The binder covers a mostly helical surface on a DUF1488 family protein from an unclassified Polaromonas. Phenylalanines and a methionine lie there among charged side chains, beside a short loop and the end of the chain.

The target sequence: MESQNVEDHGEWLSFSLSHAGTTIPVRISREAMEEFFGAVPGPDSLKKAYEGDAEMIHARAADMVVAGKSYTPENPLVLGMEDF

The starting binder, a nanobody: DVQLVESGGGLVQPGGSLRLSCAASGFTSGITAESWFRQAPGKEREFIGAIILSRGRAYYADSEKGRFTISRDNSKNTLYLQMNSLRPEDTAVYYCAARVLSPRLSRSYYRYWGQGTLVTVSS

Predicted starting complex, target first:
């Protein structure tokens, strides 16, 4: 599964997940990225941490997709500390 | 240093079940997650699933949901992969791997890998 539109927003990372033929905007908190995936304080560290573990991050995000729910950049799928 | 040793592979008929084990030994305190991968001949290595050790929650690639279960016995430092409803397409070498975090690299990576155990699903 490939990363698409990966962006570092400081307090979270955003990316697009391809799931069941649709594209789902996903947001994952900096706190979770630091705790579980090796991100450090500072710019661009979220993207590096994501690249190191994209498979695990995508697997968890896909498991959390609610069938039939509409996800938009304004209302994305959100992953935080409780989700890992 | 950490050593991972897989066991439990073998020949099984379609529809059958196997449980793989991965025993970890050595200085394991830096490991944050343990995962199963597999590689069929001529194919790229495929992620099956993982456990984050601090949480104990298992994660699975979509393709493996419902047939495979990952668990861990912390007292034995042993990771398990229970495989049910096996199909010929599951024939592969199965590897366990252990992940560490690297602040220097600002990411995690799989530092330790087992030698692999062969699973053959055939009539």
């Amino acid at each position: 599964m490939e990363s698409q539109n990966v962006e570092d927003h400081g307090e979270w990372l955003s990316f697009s997940l391809s799931h069941a033929g649709t594209t789902i905007p996903v947001r994952i908190s900096r706190e979770a990225m630091e705790e579980f995936f090796g991100a450090v304080p500072g710019p661009d560290s979220l993207k590096k941490a994501y690249e190191g573990d994209a498979e695990m991050i995508h697997a968890r995000a896909a498991d959390m997709v609610v069938a039939g729910k509409s996800y938009t950049p304004e209302n994305p799928l959100v992953l935080g500390m409780e989700d890992f | 240093d950490v050593q991972l040793v897989e066991s439990g592979g073998g020949l099984v008929q379609p529809g059958g079940s196997l449980r793989l084990s991965c025993a970890a030994s050595g200085f394991t305190s830096g490991i944050t997650a343990e995962s199963w991968f597999r590689q069929a001949p001529g194919k790229e290595r495929e992620f099956i699933g993982a456990i984050i050790l601090s949480r104990g929650r298992a994660y699975y690639a979509d393709s493996e949901k419902g047939r495979f279960t990952i668990s861990r016995d912390n007292s034995k430092n042993t990771l398990y992969l229970q495989m049910n409803s096996l199909r010929p397409e599951d024939t592969a070498v199965y590897y366990c791997a252990a992940r560490v975090l690297s602040p220097r690299l600002s990411r995690s990576y799989y530092r330790y890998w087992g030698q692999g155990t062969l699973v053959t699903v055939s009539s």

Numbering is sequential along each chain and follows no antibody scheme. All structures and outcomes here are computed, and none is measured in a laboratory. Each design swaps binder residues in the parent, the best design so far, and is carried forward only if it improves on that parent.

## Design 1: position 106

The swap is S to M at position 106, in CDR3. The serine rests against target S45 and K48, with a backbone hydrogen bond to A49. The design comes out behind in the prediction. No reliable pose emerges, perhaps because methionine needs more room.

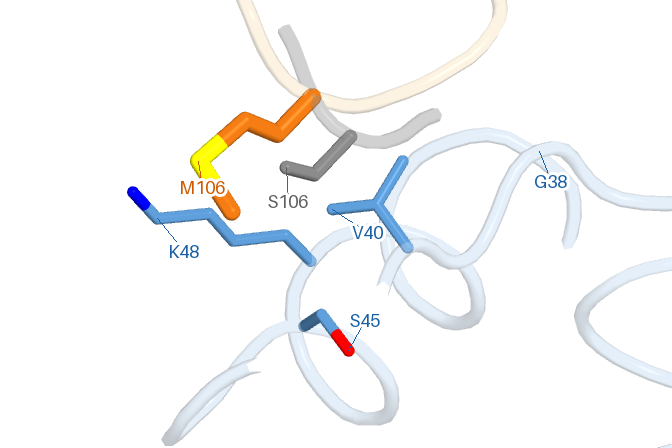
S (gray) to M (orange) at position 106, with target G38, V40, S45 and K48 in blue. Here and below, any dashes link polar atoms that lie close in one sampled model; the text goes by what most predictions agree on, which may be fewer bonds.

## Design 2: positions 52 and 106

This design pairs I to L at position 52, in CDR2, with S to G at position 106. The isoleucine touches target F36, M56 and F84, and the serine touches S45, K48 and A49. The pair is computed to be favorable and becomes the parent.

Leucine keeps target F36 and F84, while glycine only grazes the surface. Binder R57 now leans on target R60 and F84, and binder R107 on target K48. Glycine may let CDR3 settle closer, but this comparison cannot separate the swaps.

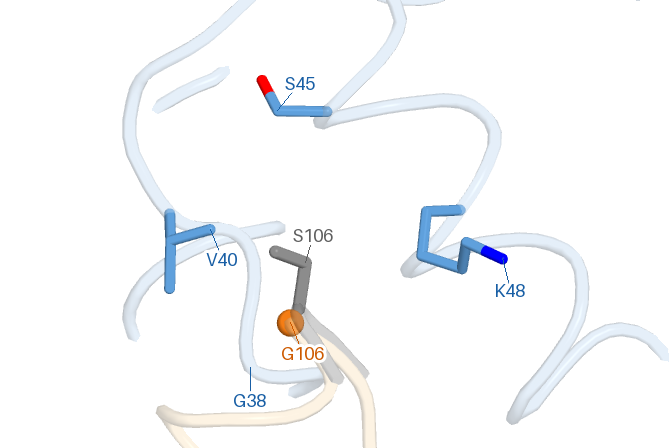
S to G at position 106, with target G38, V40, S45 and K48.

## Design 3: positions 55 and 101

R to H at position 55, in CDR2, accompanies L to D at position 101, in CDR3. The arginine lies against target F36 and F84 and hydrogen-bonds to the backbone of M81 and F84. The leucine touches target F37 and G38. By the score, the design is inferior.

The binder shifts, histidine retains only target F36, and aspartate finds no lasting partner. Binder D62 also loses its hydrogen bond to target H19. A charge may suit the leucine's nonpolar site poorly, though either swap could be responsible.

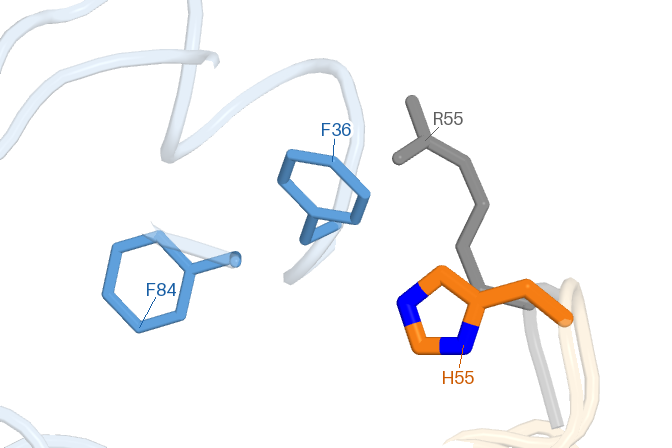
R to H at position 55, with target F36 and F84 and the parent laid onto the new pose.

## Design 4: position 59

Next is Y to W at position 59, where the CDR2 tyrosine sits against target M56, R60 and F84. The swap is computed to be unfavorable. Tryptophan keeps those partners, reaches target A59 and hydrogen-bonds to the M56 backbone. However, binder R55 loses its packing against target F36 and F84, as does binder R57 against target R60. The larger ring seems to displace its neighbors.

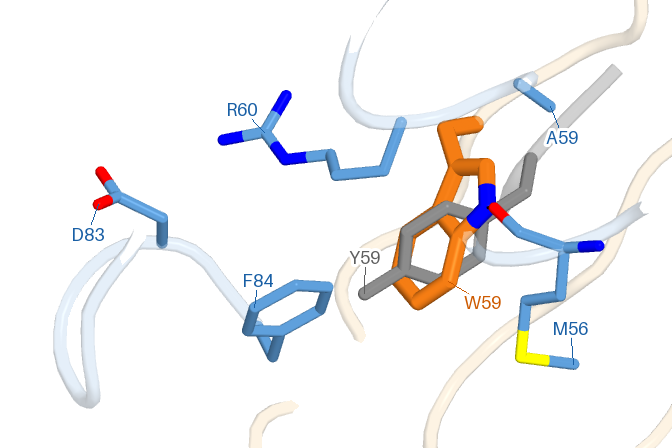
Y to W at position 59, with target M56, A59, R60 and F84.

## Design 5: position 106

G to H at position 106 replaces a glycine that skims target G38 to V40, S45, K48 and A49. By the model, this design is far less likely to bind. It has no dependable pose, suggesting that a ring does not fit here.

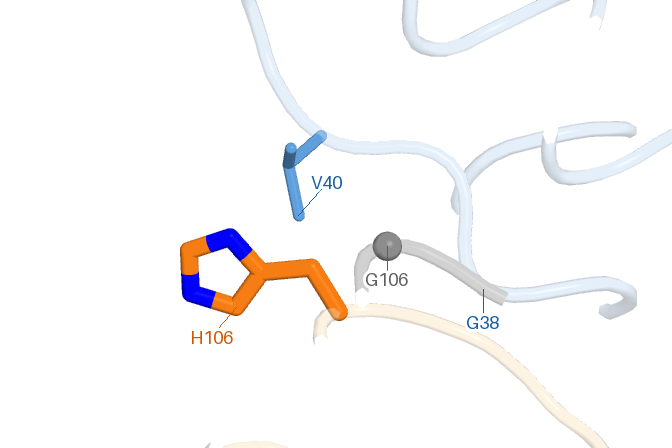
G to H at position 106, with target G38 and V40.

## Design 6: positions 55 and 59

R to T at position 55 joins Y to R at position 59. The arginine contacts target F36, M81 and F84, and the tyrosine M56, R60 and F84. The pair comes out far behind in the prediction, with no convincing pose. A new positive charge near target R60 may be repelled, but neither swap is tested alone.

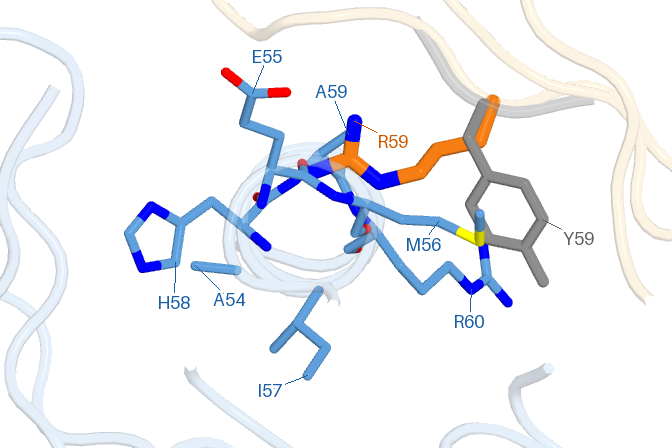
Y to R at position 59, laid onto the parent's pose, with target M56, A59 and R60.

## Design 7: position 107

R to A at position 107 shortens a CDR3 residue that lies against target K48 and G52. The result is inferior by the score. Alanine keeps target K48 and makes a backbone hydrogen bond with G38 but loses G52, while binder L101 slips off target G38. The long arginine may help seat the loop.

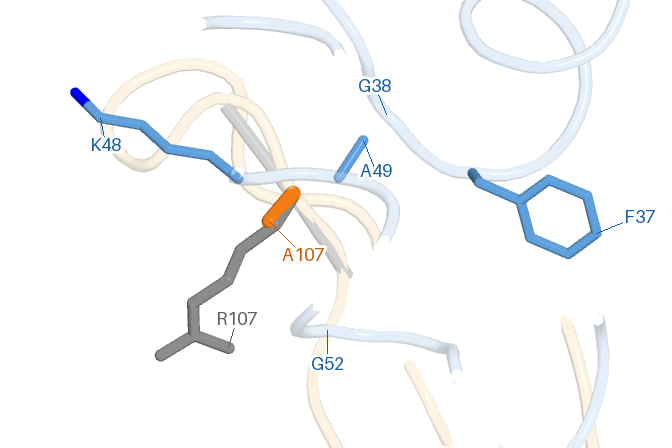
R to A at position 107, with target G38, K48 and G52.

## Design 8: position 106

G to I at position 106 puts a branched side chain where glycine brushes the target's loop and helix. The swap is computed to be strongly unfavorable. The binder cannot be placed reliably, and crowding is again a plausible cause.

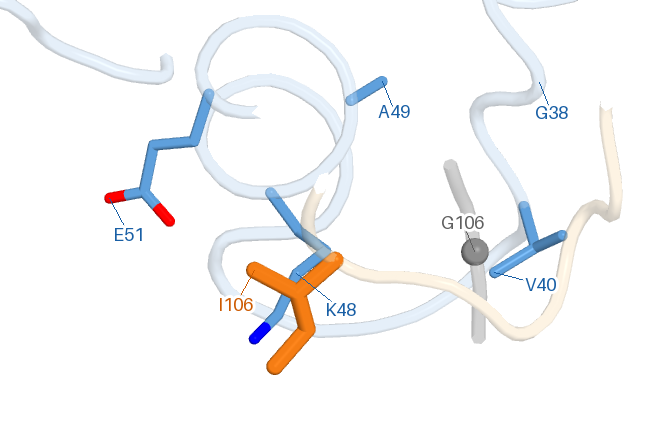
G to I at position 106, laid onto the parent's pose, with target G38, V40, K48 and A49.

## Design 9: position 55

R to G at position 55 removes the side chain that touches target F36 and F84 and bonds to the backbone of M81 and F84. The design comes out ahead in the prediction and becomes the parent. Glycine makes no lasting contact, and binder R57 loses target F84, so the contacts do not explain the gain. Glycine may ease the turn of CDR2.

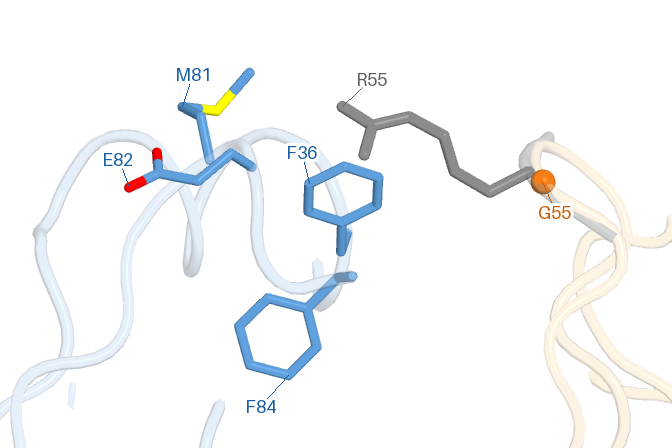
R to G at position 55, with target F36, M81, E82 and F84.

## Design 10: position 108

S to T at position 108 adds a methyl group to a CDR3 serine that hydrogen-bonds to target D53. Binding is far less likely, by the model, and no trustworthy pose appears. Since threonine also has a hydroxyl, its branch is the probable obstacle.

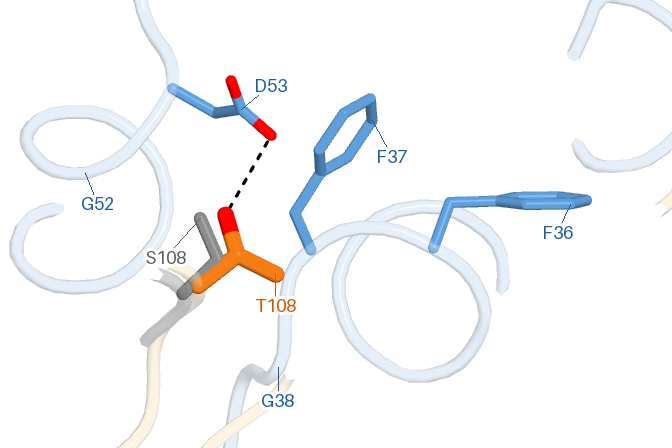
S to T at position 108, with target F37, G52 and D53.

## Design 11: positions 57 and 106

The swaps are R to K at position 57, in CDR2, and G to Y at position 106. The arginine rests on target R60 despite their like charges, and the glycine skims the target's loop and helix. By the score, the pair is greatly inferior, and its pose is uncertain. Earlier swaps at 106 cast suspicion on tyrosine, leaving lysine's effect unknown.

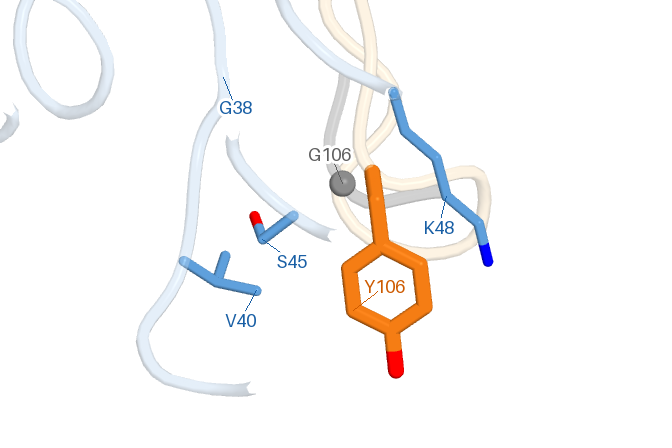
G to Y at position 106, with target G38, V40, S45 and K48.

## Design 12: position 99

R to K at position 99 alters a CDR3 residue that forms a salt bridge with target D53 and a hydrogen bond to the F36 backbone. The design comes out about level in the prediction, so the parent stays. Lysine keeps the bridge, bonds to the target G52 backbone instead and touches M56. The positive charge seems to matter more than the group that carries it.

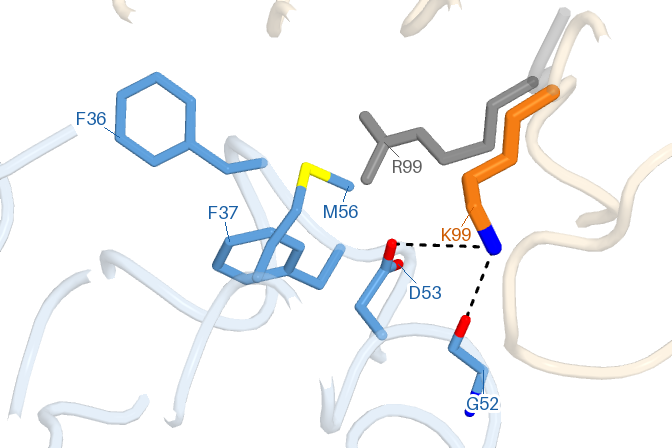
R to K at position 99, with target F36, G52, D53 and M56.

## Design 13: position 101

L to I at position 101 reshapes a side chain that, in this parent, touches target F37. The design is superior by the score and becomes the parent. Isoleucine rests on target G38 instead. Its shape may better match the backbone that this glycine leaves exposed.

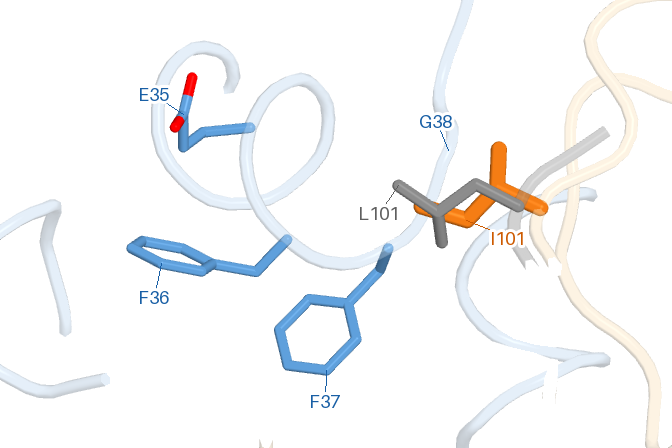
L to I at position 101, with target F36, F37 and G38.

## Design 14: positions 52 and 106

L to I at position 52 and G to S at position 106 restore two starting residues. The leucine now contacts target F36, M56 and F84, while the glycine grazes the surface. The reversal is computed to be highly unfavorable, and no reliable pose results. This agrees with design 2 but still leaves the two swaps entangled.

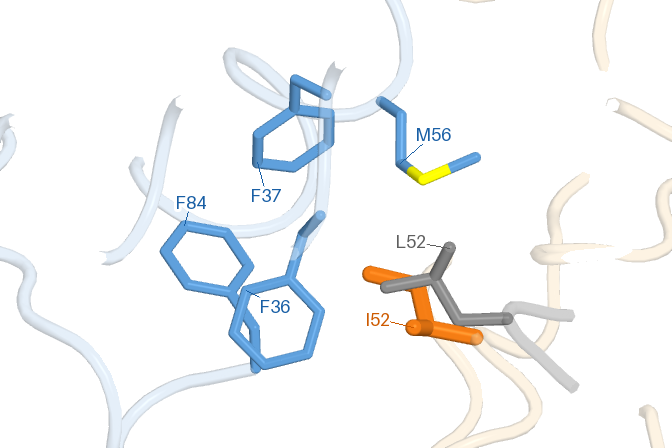
L to I at position 52, with target F36, F37, M56 and F84.

## Design 15: position 101

I to V at position 101 trims one carbon from the side chain on target G38. The design comes out far behind in the prediction. Valine still touches G38, but binder R99 and S108 lose their hydrogen bonds to the backbone of target F36 and G52, respectively. The extra carbon may help hold CDR3 in position.

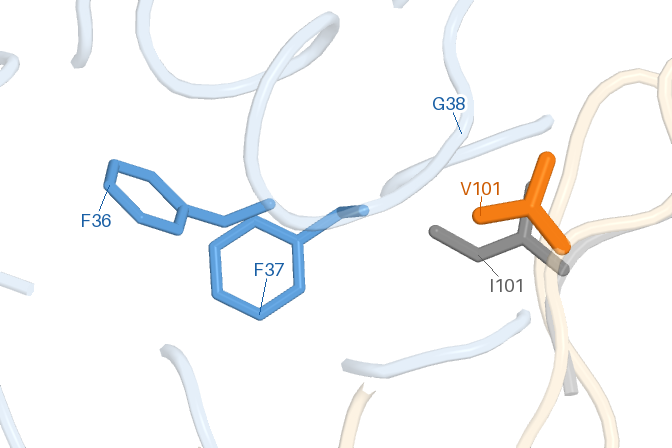
I to V at position 101, with target F36, F37 and G38.

## Design 16: position 108

S to E at position 108 replaces a serine now hydrogen-bonded to target D53 and the G52 backbone. The model finds this design much less likely to bind and gives it no firm pose. Glutamate is probably too large, and D53 may also repel its charge.

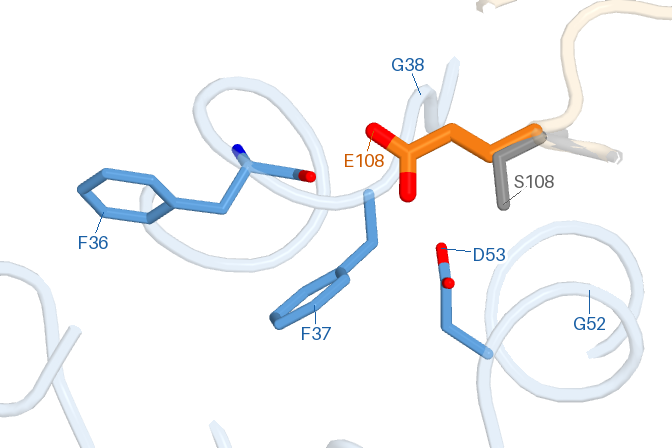
S to E at position 108, laid onto the parent's pose, with target F37, G52 and D53.

## Design 17: position 110

Y to I at position 110 changes a CDR3 residue that only brushes target M56. The result is far inferior by the score. Isoleucine has no stable target partner. Binder I101 and R107 gain contacts, but R99 moves its hydrogen bond from target F36 to G52 and stops packing against D53, while binder S108 loses its bond to target G52. The tyrosine may brace the loop.

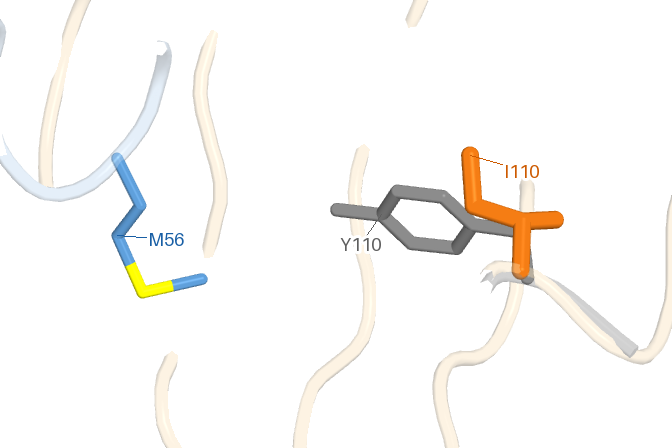
Y to I at position 110, with target M56.

## Design 18: position 106

G to S at position 106 now comes alone, replacing glycine's light contact with the target's loop and helix. It is computed to be strongly unfavorable, although serine rests against target K48. This isolates glycine's value in the current parent: even a small side chain may crowd the site or restrict the backbone.

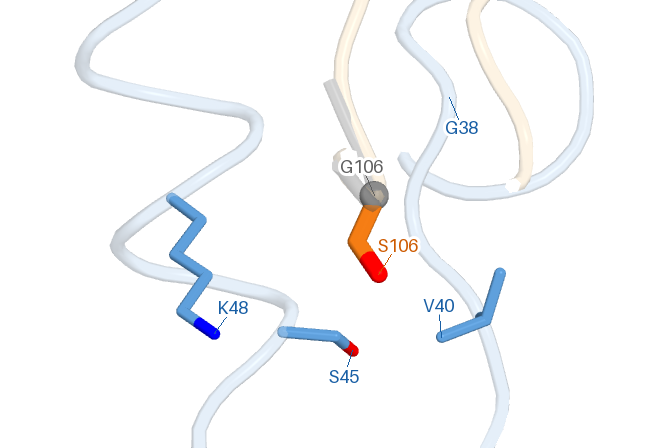
G to S at position 106, with target G38, V40, S45 and K48.

## Design 19: positions 102 and 106

S to D at position 102, in CDR3, accompanies G to S at position 106. The old serine has no regular target partner, and the glycine only skims the surface. In the prediction, the pair comes out far behind. Aspartate finds no partner either, while the new serine touches target S45 and K48 and bonds to the backbone of S45 and A49. These added contacts do not explain the result, but losing glycine could.

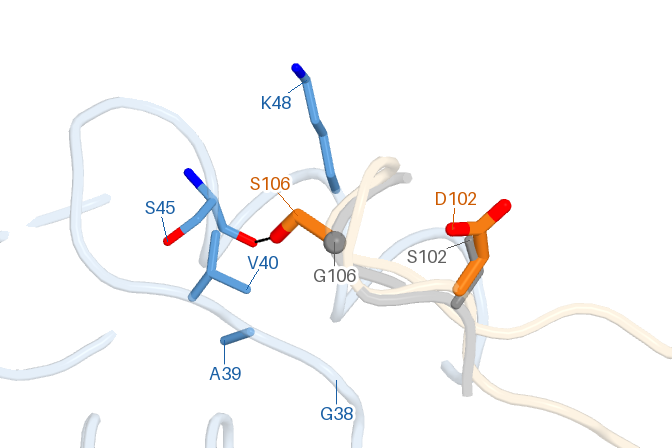
G to S at position 106 and S to D at position 102, with target G38, V40, S45 and K48.

## The resulting binder

The best overall is design 13, which carries L52, G55, I101 and G106. It comes out far ahead of the start in the prediction, and its interface is modelled with confidence.

Its sequence: DVQLVESGGGLVQPGGSLRLSCAASGFTSGITAESWFRQAPGKEREFIGAILLSGGRAYYADSEKGRFTISRDNSKNTLYLQMNSLRPEDTAVYYCAARVISPRLGRSYYRYWGQGTLVTVSS

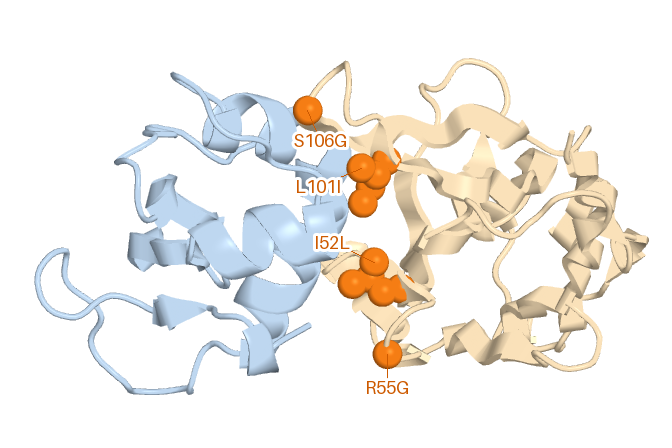
The final complex, with the target pale blue, the binder pale orange and the changed side chains as orange spheres.

## What this target wants

In CDR2, the predictions favor nonpolar cover for target F36, M56 and F84, supplied by binder L52 and Y59, although leucine's own contribution is never isolated. They prefer glycine to arginine at position 55. In the framework, binder F47 rests on target E55 and binder D62 bonds to target H19, but neither is varied.

In CDR3, they favor a positive side chain at 99 and a small serine at 108, both engaging target D53. They also favor isoleucine at 101 against target G38, glycine at 106, arginine at 107 and tyrosine at 110.

The predictions argue against any tested side chain at 106, extra bulk or negative charge at 108, valine at 101 and tryptophan at 59. On this surface they appear to reward well-seated loops more than added contacts.